# Mutating a nanobody against YhcF

The target is YhcF, a GntR-family DNA-binding transcriptional regulator from Bacteroidota.

Target sequence: MLFTSDKAIYLQIKELVMEKILLEEWLPDTKLPSVRDFGAEIEVNPNTVMRAYDILQQDQIIYNKRGVGFFVSPEARALAQQEKKKEFIETELPTFFKTMHLLKMEINEIINLYNDYKS

Starting nanobody, numbered sequentially along the chain: EVQLLESGGGEVQPGGSLRLSCAASGFTVSTSRMSWYRQAPGKQREWVSTIFPNGRTFYAESVKGRFTISRDNAKNTLYLQMSSLRAEDTAVYYCAKFETTRGPGGRIEGAFYYWGQGTLVTVKP

Predicted structure:
Amino acid sequence: MLFTSDKAIYLQIKELVMEKILLEEWLPDTKLPSVRDFGAEIEVNPNTVMRAYDILQQDQIIYNKRGVGFFVSPEARALAQQEKKKEFIETELPTFFKTMHLLKMEINEIINLYNDYKS
Amino acid sequence: EVQLLESGGGEVQPGGSLRLSCAASGFTVSTSRMSWYRQAPGKQREWVSTIFPNGRTFYAESVKGRFTISRDNAKNTLYLQMSSLRAEDTAVYYCAKFETTRGPGGRIEGAFYYWGQGTLVTVKP
């Protein structure tokens, strides 16, 4: 598993879990790997995985059934999607728009480029 | 004691509308994570919609645009407004309250749902 050095490992694990949910690799109300099993899979200390699971639980992305394990929340995909969209709009789009303004690009050009990308 | 009592189910024609109610006692709806689930005969119980304490709402893709979750804080009641009903919406609908359990130091140790008894919605062919 590839982790960067500029962000805490447990935050990167959180992002990995959210990505699996967004890609529908992990489905609502299904069981996540145990902390030990997921740690072995991504080669990370189980305590670091547990820290990530704690944050995901606080963020309502996953929930714990006592004595059984952790499960994907039914709202998880929608929550993750909204968080990712908010982050994109607030942090990436302003820079993108500034560049468009400097280059005098029109919005119709972006529409065409996006339609080409989708295909 | 947490109690949830659903009502408003019944028979309806395709394209019709119904409003389900969930009268709550023993806790405050407006400060709770509240959900609707449904279970069709022979199928697993499936999530329909959630409203969070902050008022944000979420919907399963199969009902988005047709169902609206809401609450009346004065009546301590949760609602599900259903419109454009289809045969596949036929199910017993359950009101649910999400609850967390905390251990020493306030760390979340587990979670569960309180469930109502359910109310049957039948969309006739």
């Amino acid at each position: 598993m590839l982790f960067t050095s500029d962000k805490a490992i447990y935050l990167q694990i959180k992002e990995l879990v959210m990505e699996k949910i967004l890609l529908e690799e992990w489905l609502p109300d299904t069981k996540l790997p145990s902390v030990r099993d997921f740690g072995a899979e991504i080669e990370v200390n189980p305590n670091t995985v547990m820290r990530a699971y704690d944050i995901l639980q606080q963020d309502q992305i996953i929930y714990n059934k006592r004595g059984v394990g952790f499960f994907v929340s039914p709202e998880a995909r929608a929550l993750a999607q909204q968080e990712k969209k908010k982050e994109f709009i607030e942090t990436e789009l302003p820079t993108f728009f500034k560049t468009m303004h400097l280059l005098k690009m029109e919005i119709n050009e972006i529409i065409n480029l996006y339609n080409d990308y989708k295909s | 004691e947490v109690q949830l009592l659903e009502s408003g189910g019944g028979e309806v024609q395709p394209g019709g509308s119904l409003r389900l109610s969930c009268a709550a006692s023993g806790f405050t709806v407006s400060t709770s994570r509240m959900s609707w689930y449904r279970q069709a005969p022979g199928k697993q119980r499936e999530w329909v919609s959630t409203i969070f304490p902050n008022g944000r709402t979420f919907y399963a893709e199969s009902v988005k645009g047709r169902f609206t979750i809401s609450r009346d804080n004065a009546k301590n009641t949760l609602y599900l407004q259903m419109s454009s009903l289809r045969a596949e919406d036929t199910a017993v609908y359950y009101c649910a309250k999400f609850e967390t359990t905390r251990g020493p130091g306030g760390r979340i140790e587990g979670a569960f749902y309180y469930w109502g008894q359910g109310t049957l919605v039948t969309v006739k062919p």

All structures and binding outcomes here are computer predictions, not measurements.

## Trial 1: F58R

F58R is predicted to bind more weakly than the starting nanobody, which remains the parent sequence. In CDR2, F58 rests against the target's helical residues A78, L79 and Q82. The arginine variant cannot be placed reliably, but a charge probably suits this largely nonpolar patch poorly.

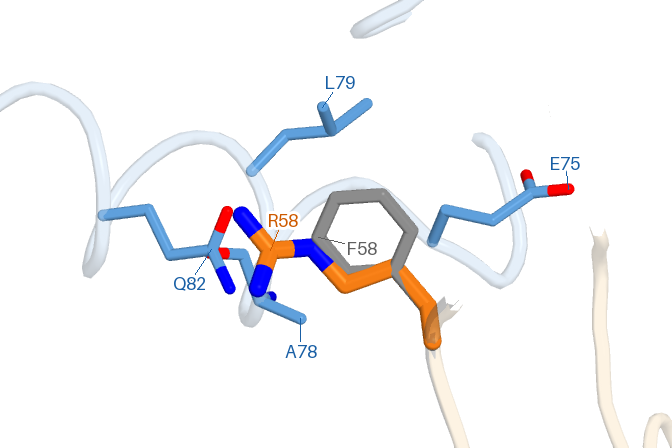
F58R overlaid on the parent's pose near target E75, A78, L79 and Q82, with the old side chain gray, the new one orange and target residues blue. The close-ups each come from a single predicted structure, whose polar contacts are dashed; some don't hold up in repeat predictions, and the text doesn't count them.

## Trial 2: F58N

With F58N, the modelled interface deteriorates, and the mutation is dropped. The binding geometry is again uncertain. Since asparagine is neutral, losing hydrophobic contact with target A78 and L79 may be a problem even without added charge.

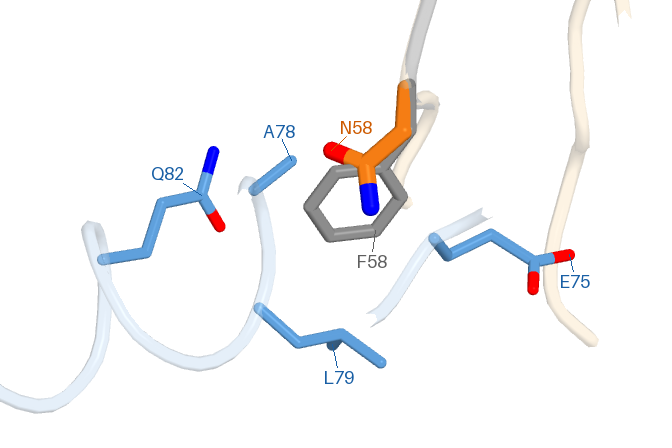
F58N overlaid on the parent's pose near target E75, A78, L79 and Q82.

## Trial 3: T101N+R107H

T101N+R107H weakens predicted binding and is discarded. In the parent's CDR3, T101 hydrogen-bonds to target R66 and R107 forms a salt bridge with target D54. Shorter, mostly neutral histidine is unlikely to preserve that bridge, but no dependable pose emerges and either mutation could be responsible.

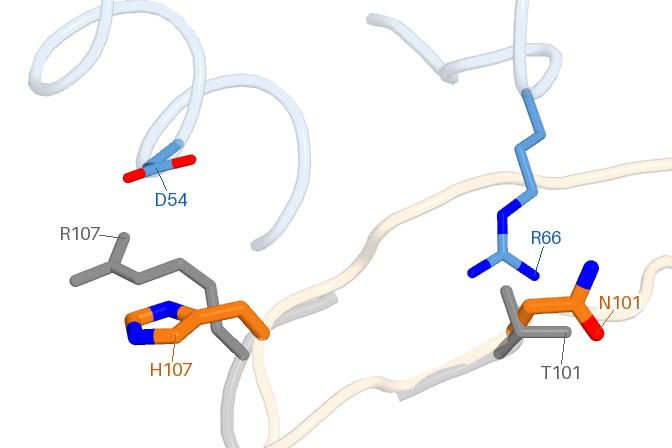
T101N+R107H with target D54 and R66.

## Trial 4: T50E

The modelled interface deteriorates with T50E, so threonine stays. T50, in CDR2, lies against target E75 and hydrogen-bonds to it. The variant's placement is unresolved, though glutamate would presumably bring two negative charges together.

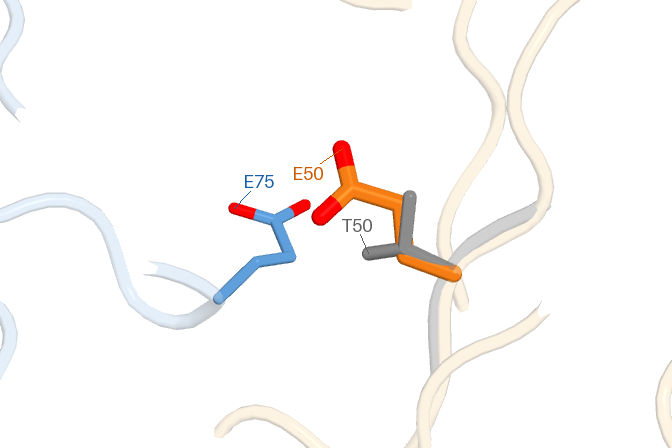
T50E overlaid on the parent's pose near target E75.

## Trial 5: F98K+A111H

F98K+A111H is predicted to bind more weakly and is set aside. In CDR3, F98 contacts target Y63, while A111 pairs its backbone with that of target N64. Lost aromatic packing or crowding beside this target strand could be the cause, but the variant gives no trustworthy structure to check.

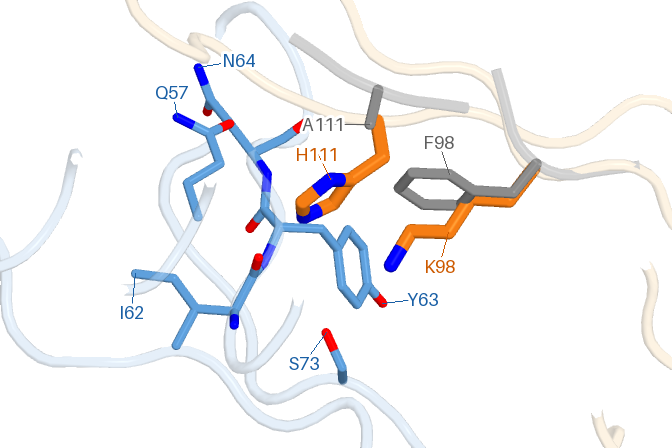
F98K+A111H overlaid on the parent's pose near target Q57, I62, Y63, N64 and S73.

## Trial 6: G110N

With G110N, the modelled interface improves, and this variant becomes the parent sequence. G110, in CDR3, only grazes target N64. Asparagine lies against target R66 and hydrogen-bonds to its backbone, apparently turning a nearly idle position into an anchor.

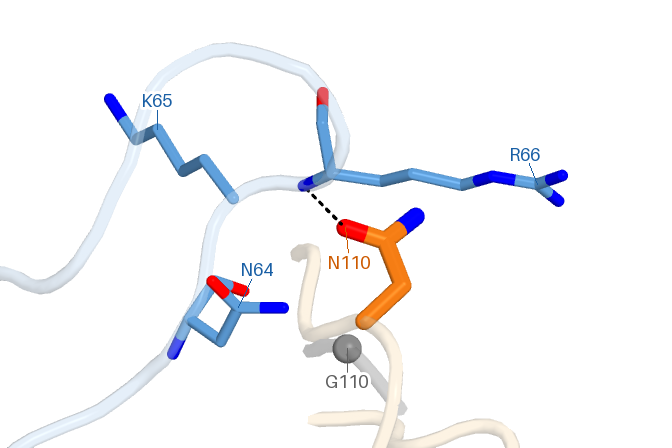
G110N with target N64, K65 and R66.

## Trial 7: T50R

T50R is predicted to bind far more weakly and is rejected. Arginine might seem a natural partner for target E75, yet no reliable complex results. Since both charges fare poorly, the site probably depends on threonine's ability to hydrogen-bond within a small space.

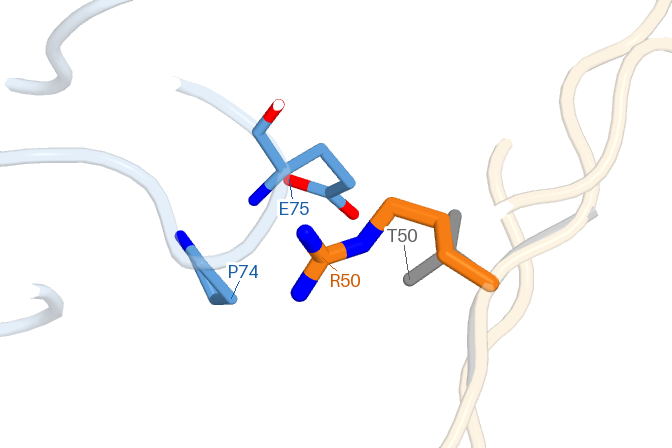
T50R overlaid on the parent's pose near target P74 and E75.

## Trial 8: F58V+F112Y

F58V+F112Y is predicted to bind more tightly, and both mutations enter the parent sequence. V58 covers target E75, A78 and L79, as F58 does in the preceding parent, while CDR3 position 112 makes no consistent contact before or after. Elsewhere, binder R33 gains packing against target Q60, and framework W47 against target A78. The smaller valine may let its neighbours settle closer, though this trial cannot separate the two mutations.

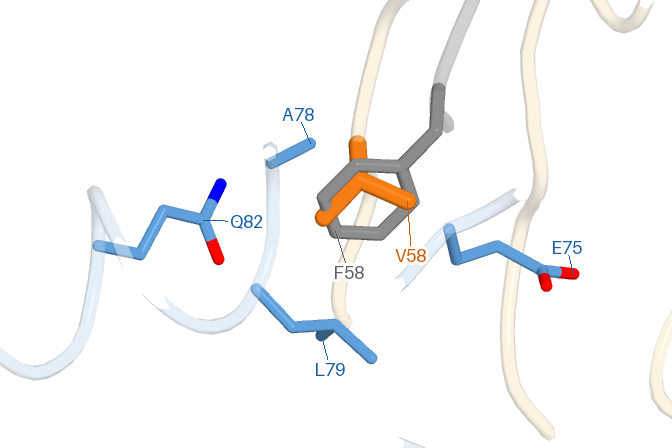
F58V with target E75, A78, L79 and Q82.

## Trial 9: V58I

V58I makes the modelled interface deteriorate, so valine is retained. Isoleucine keeps the packing against target E75, A78 and L79 and also reaches Q82. These contacts do not explain the loss, and touching more of the target is evidently no guarantee of improvement.

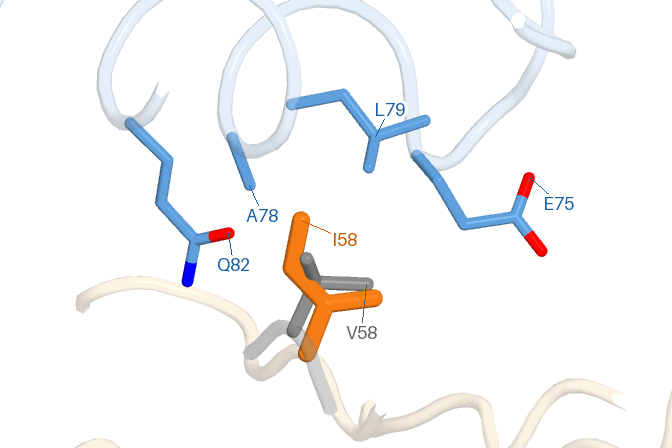
V58I with target E75, A78, L79 and Q82.

## Trial 10: N110G+A111S

N110G+A111S leaves predicted binding about the same, and the parent sequence stands. Glycine gives up the hydrogen bond and packing with target R66. Serine adds a hydrogen bond to the backbone of target N64 but lacks alanine's contact with target Y63. Binder E109 also loses its bond to N64, and binder W47 its contact with target A78. Gains and losses may cancel.

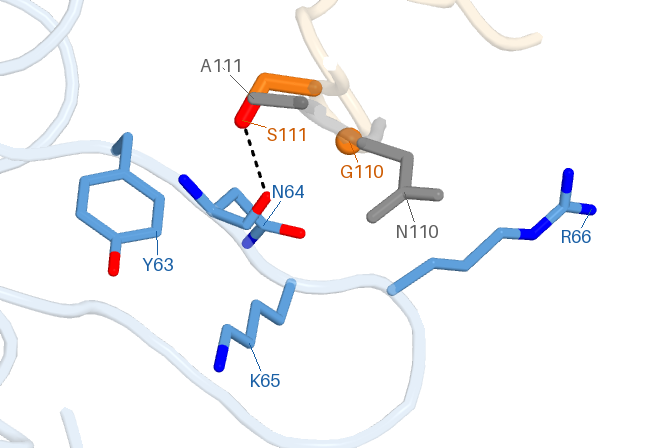
N110G+A111S with target Y63, N64, K65 and R66.

## Trial 11: V58Y

The modelled interface deteriorates sharply with V58Y, which is dropped. Valine's packing against target E75, A78 and L79 gives way to an uncertain binding mode. A bulky ring with a polar tip is plausibly hard to fit against this helix.

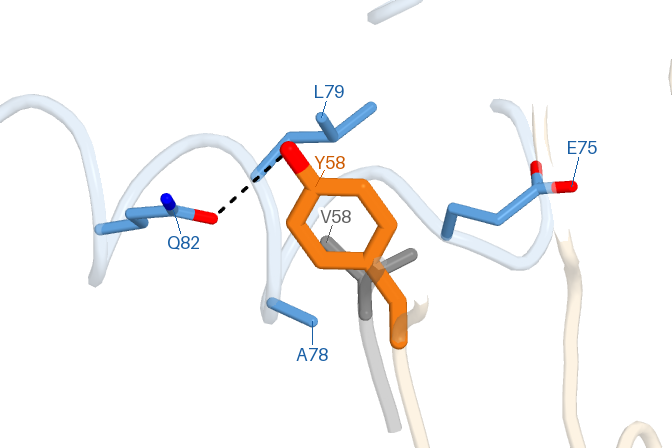
V58Y with target E75, A78, L79 and Q82.

## Trial 12: A111S

On its own, A111S is predicted to bind more tightly and joins the parent sequence. Serine preserves the packing against target Y63 and the backbone pairing with N64. It adds a hydrogen bond to the N64 backbone, and its own backbone bonds to target K65, although binder W47 loses contact with target A78. A small hydroxyl seems well suited to this strand, and removing N110 probably masks the benefit in trial 10.

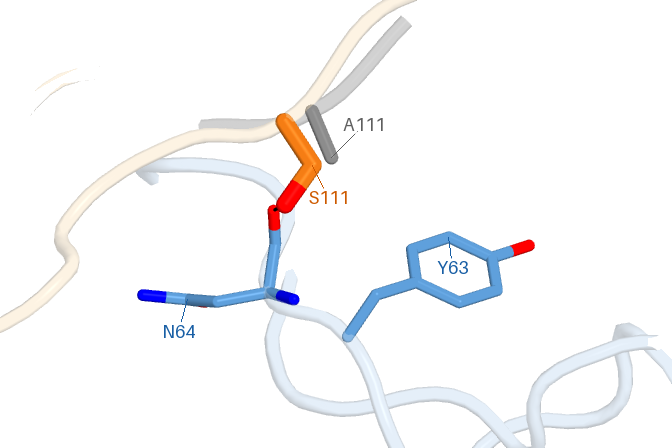
A111S with target Y63 and N64.

## Trial 13: R33E+R107S

Predicted binding is far weaker with R33E+R107S, and both arginines stay. The mutations remove the salt bridges from CDR1's R33 to target E75 and from R107 to target D54, along with R107's packing against target M50. E33 hydrogen-bonds to target Q60 but puts a negative charge near E75, which loses its contacts with binder T50 and V58. Binder W47 regains target A78. Lost charge complementarity is the likely cause, though each mutation's share is unknown.

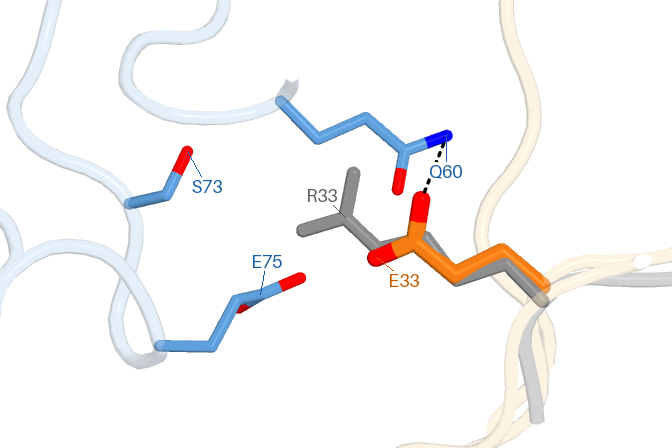
R33E with target Q60, S73 and E75.

## Trial 14: S111V+Y112E

With S111V+Y112E, the modelled interface deteriorates, and neither mutation is kept. Valine still touches target Y63 but loses serine's hydrogen bonds to N64 and K65. Y112 only brushes target K65, and E112 finds no lasting partner. Binder R33 also loses target Q60 as W47 regains target A78. The missing strand bonds are a plausible cause, although glutamate may contribute.

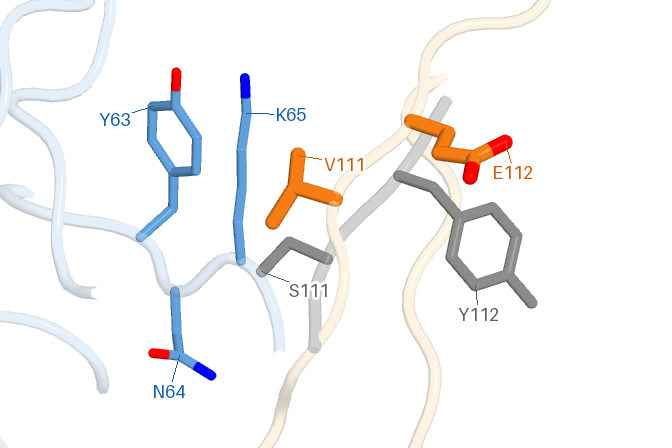
S111V+Y112E with target Y63, N64 and K65.

## Trial 15: P104G

The modelled interface is essentially unchanged by P104G, so the parent sequence keeps proline. Neither residue at this CDR3 position holds a steady contact with the target, which fits the neutral outcome.

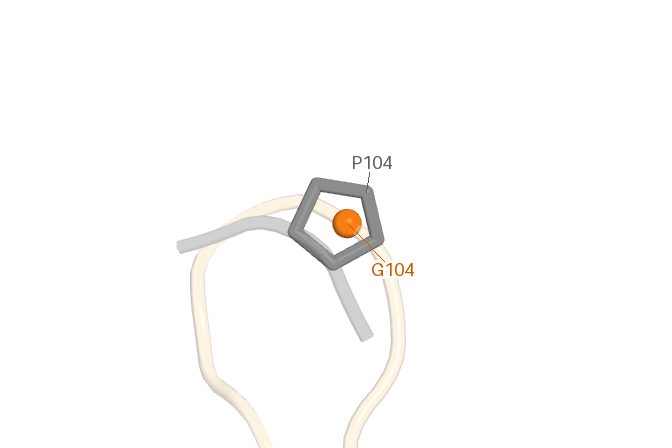
P104G, with no target residue close enough to be drawn.

## Trial 16: R56W+N110T

R56W+N110T is predicted to bind more weakly and is discarded. In CDR2, R56 lies against target L79 and hydrogen-bonds to its backbone and to target Q82, whereas tryptophan merely rests on Q82. T110 reproduces asparagine's contacts with target R66. This points toward R56W as the cause, without isolating it.

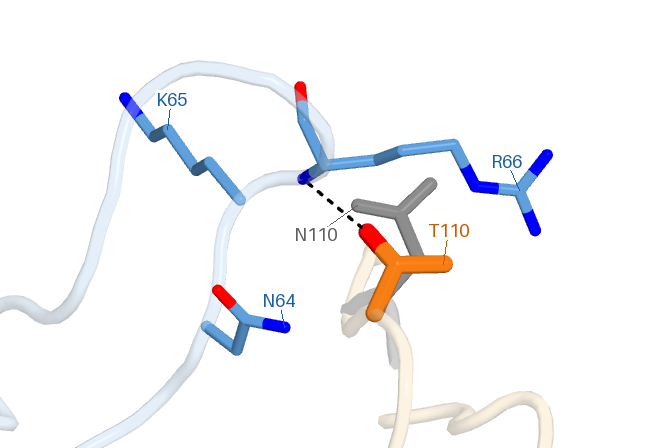
N110T with target N64, K65 and R66.

## Trial 17: V58F

The modelled interface deteriorates with V58F, and valine stays. Phenylalanine contacts target A78, L79 and Q82 but not E75. Binder R56 loses its packing against L79, and the backbone of binder T57 loses its hydrogen bond to Q82. Because Y112 is still present, this reversal supports a benefit from valine itself, perhaps through leaving room for its neighbours.

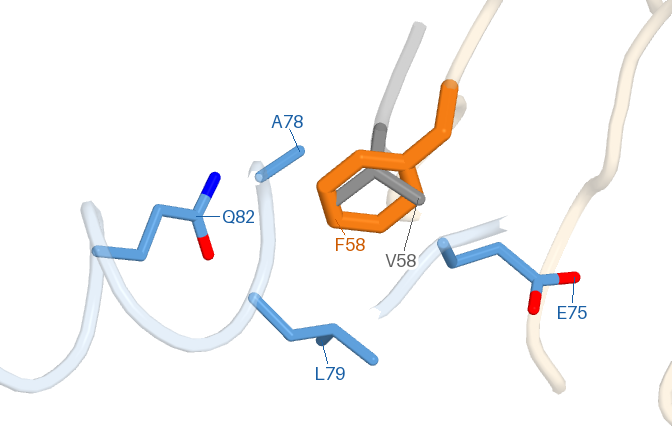
V58F with target E75, A78, L79 and Q82.

## The final design: F58V+G110N+A111S+F112Y

The best design comes from trial 12. It is predicted to bind far more tightly than the starting nanobody, with moderate confidence in the modelled interface.

Final sequence: EVQLLESGGGEVQPGGSLRLSCAASGFTVSTSRMSWYRQAPGKQREWVSTIFPNGRTVYAESVKGRFTISRDNAKNTLYLQMSSLRAEDTAVYYCAKFETTRGPGGRIENSYYYWGQGTLVTVKP

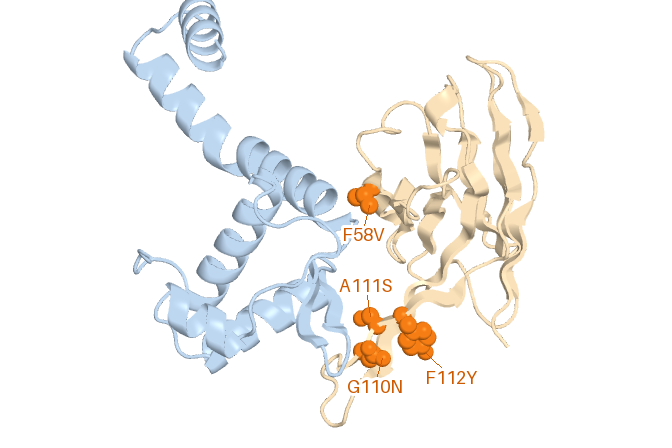
The final complex, with the target pale blue, the binder pale orange and the side chains of F58V+G110N+A111S+F112Y as orange spheres.

## What this target wants from a binder

Around target E75, the predictions favor a binder with positively charged R33 and small, hydrogen-bonding T50, flanked by W47 and F52, whose packing is untested by mutation. Against target A78 and L79, they favor compact, hydrophobic valine at binder position 58 over larger or polar alternatives. Nearby, binder R56 supplies hydrogen bonds to the same helix.

Along target Y63 to R66, they favor small polar CDR3 side chains that reach the target's backbone, namely N110 and S111. Binder E109 and R107 add salt bridges to target R66 and D54, respectively. Binder Y112 is carried along without evidence of a benefit of its own.

The predictions disfavor long, charged residues at binder position 50 and extra bulk or polarity at 58. Evidence from paired mutations also argues, less directly, against removing the binder's arginines at 33, 56 and 107 or placing larger side chains at 111.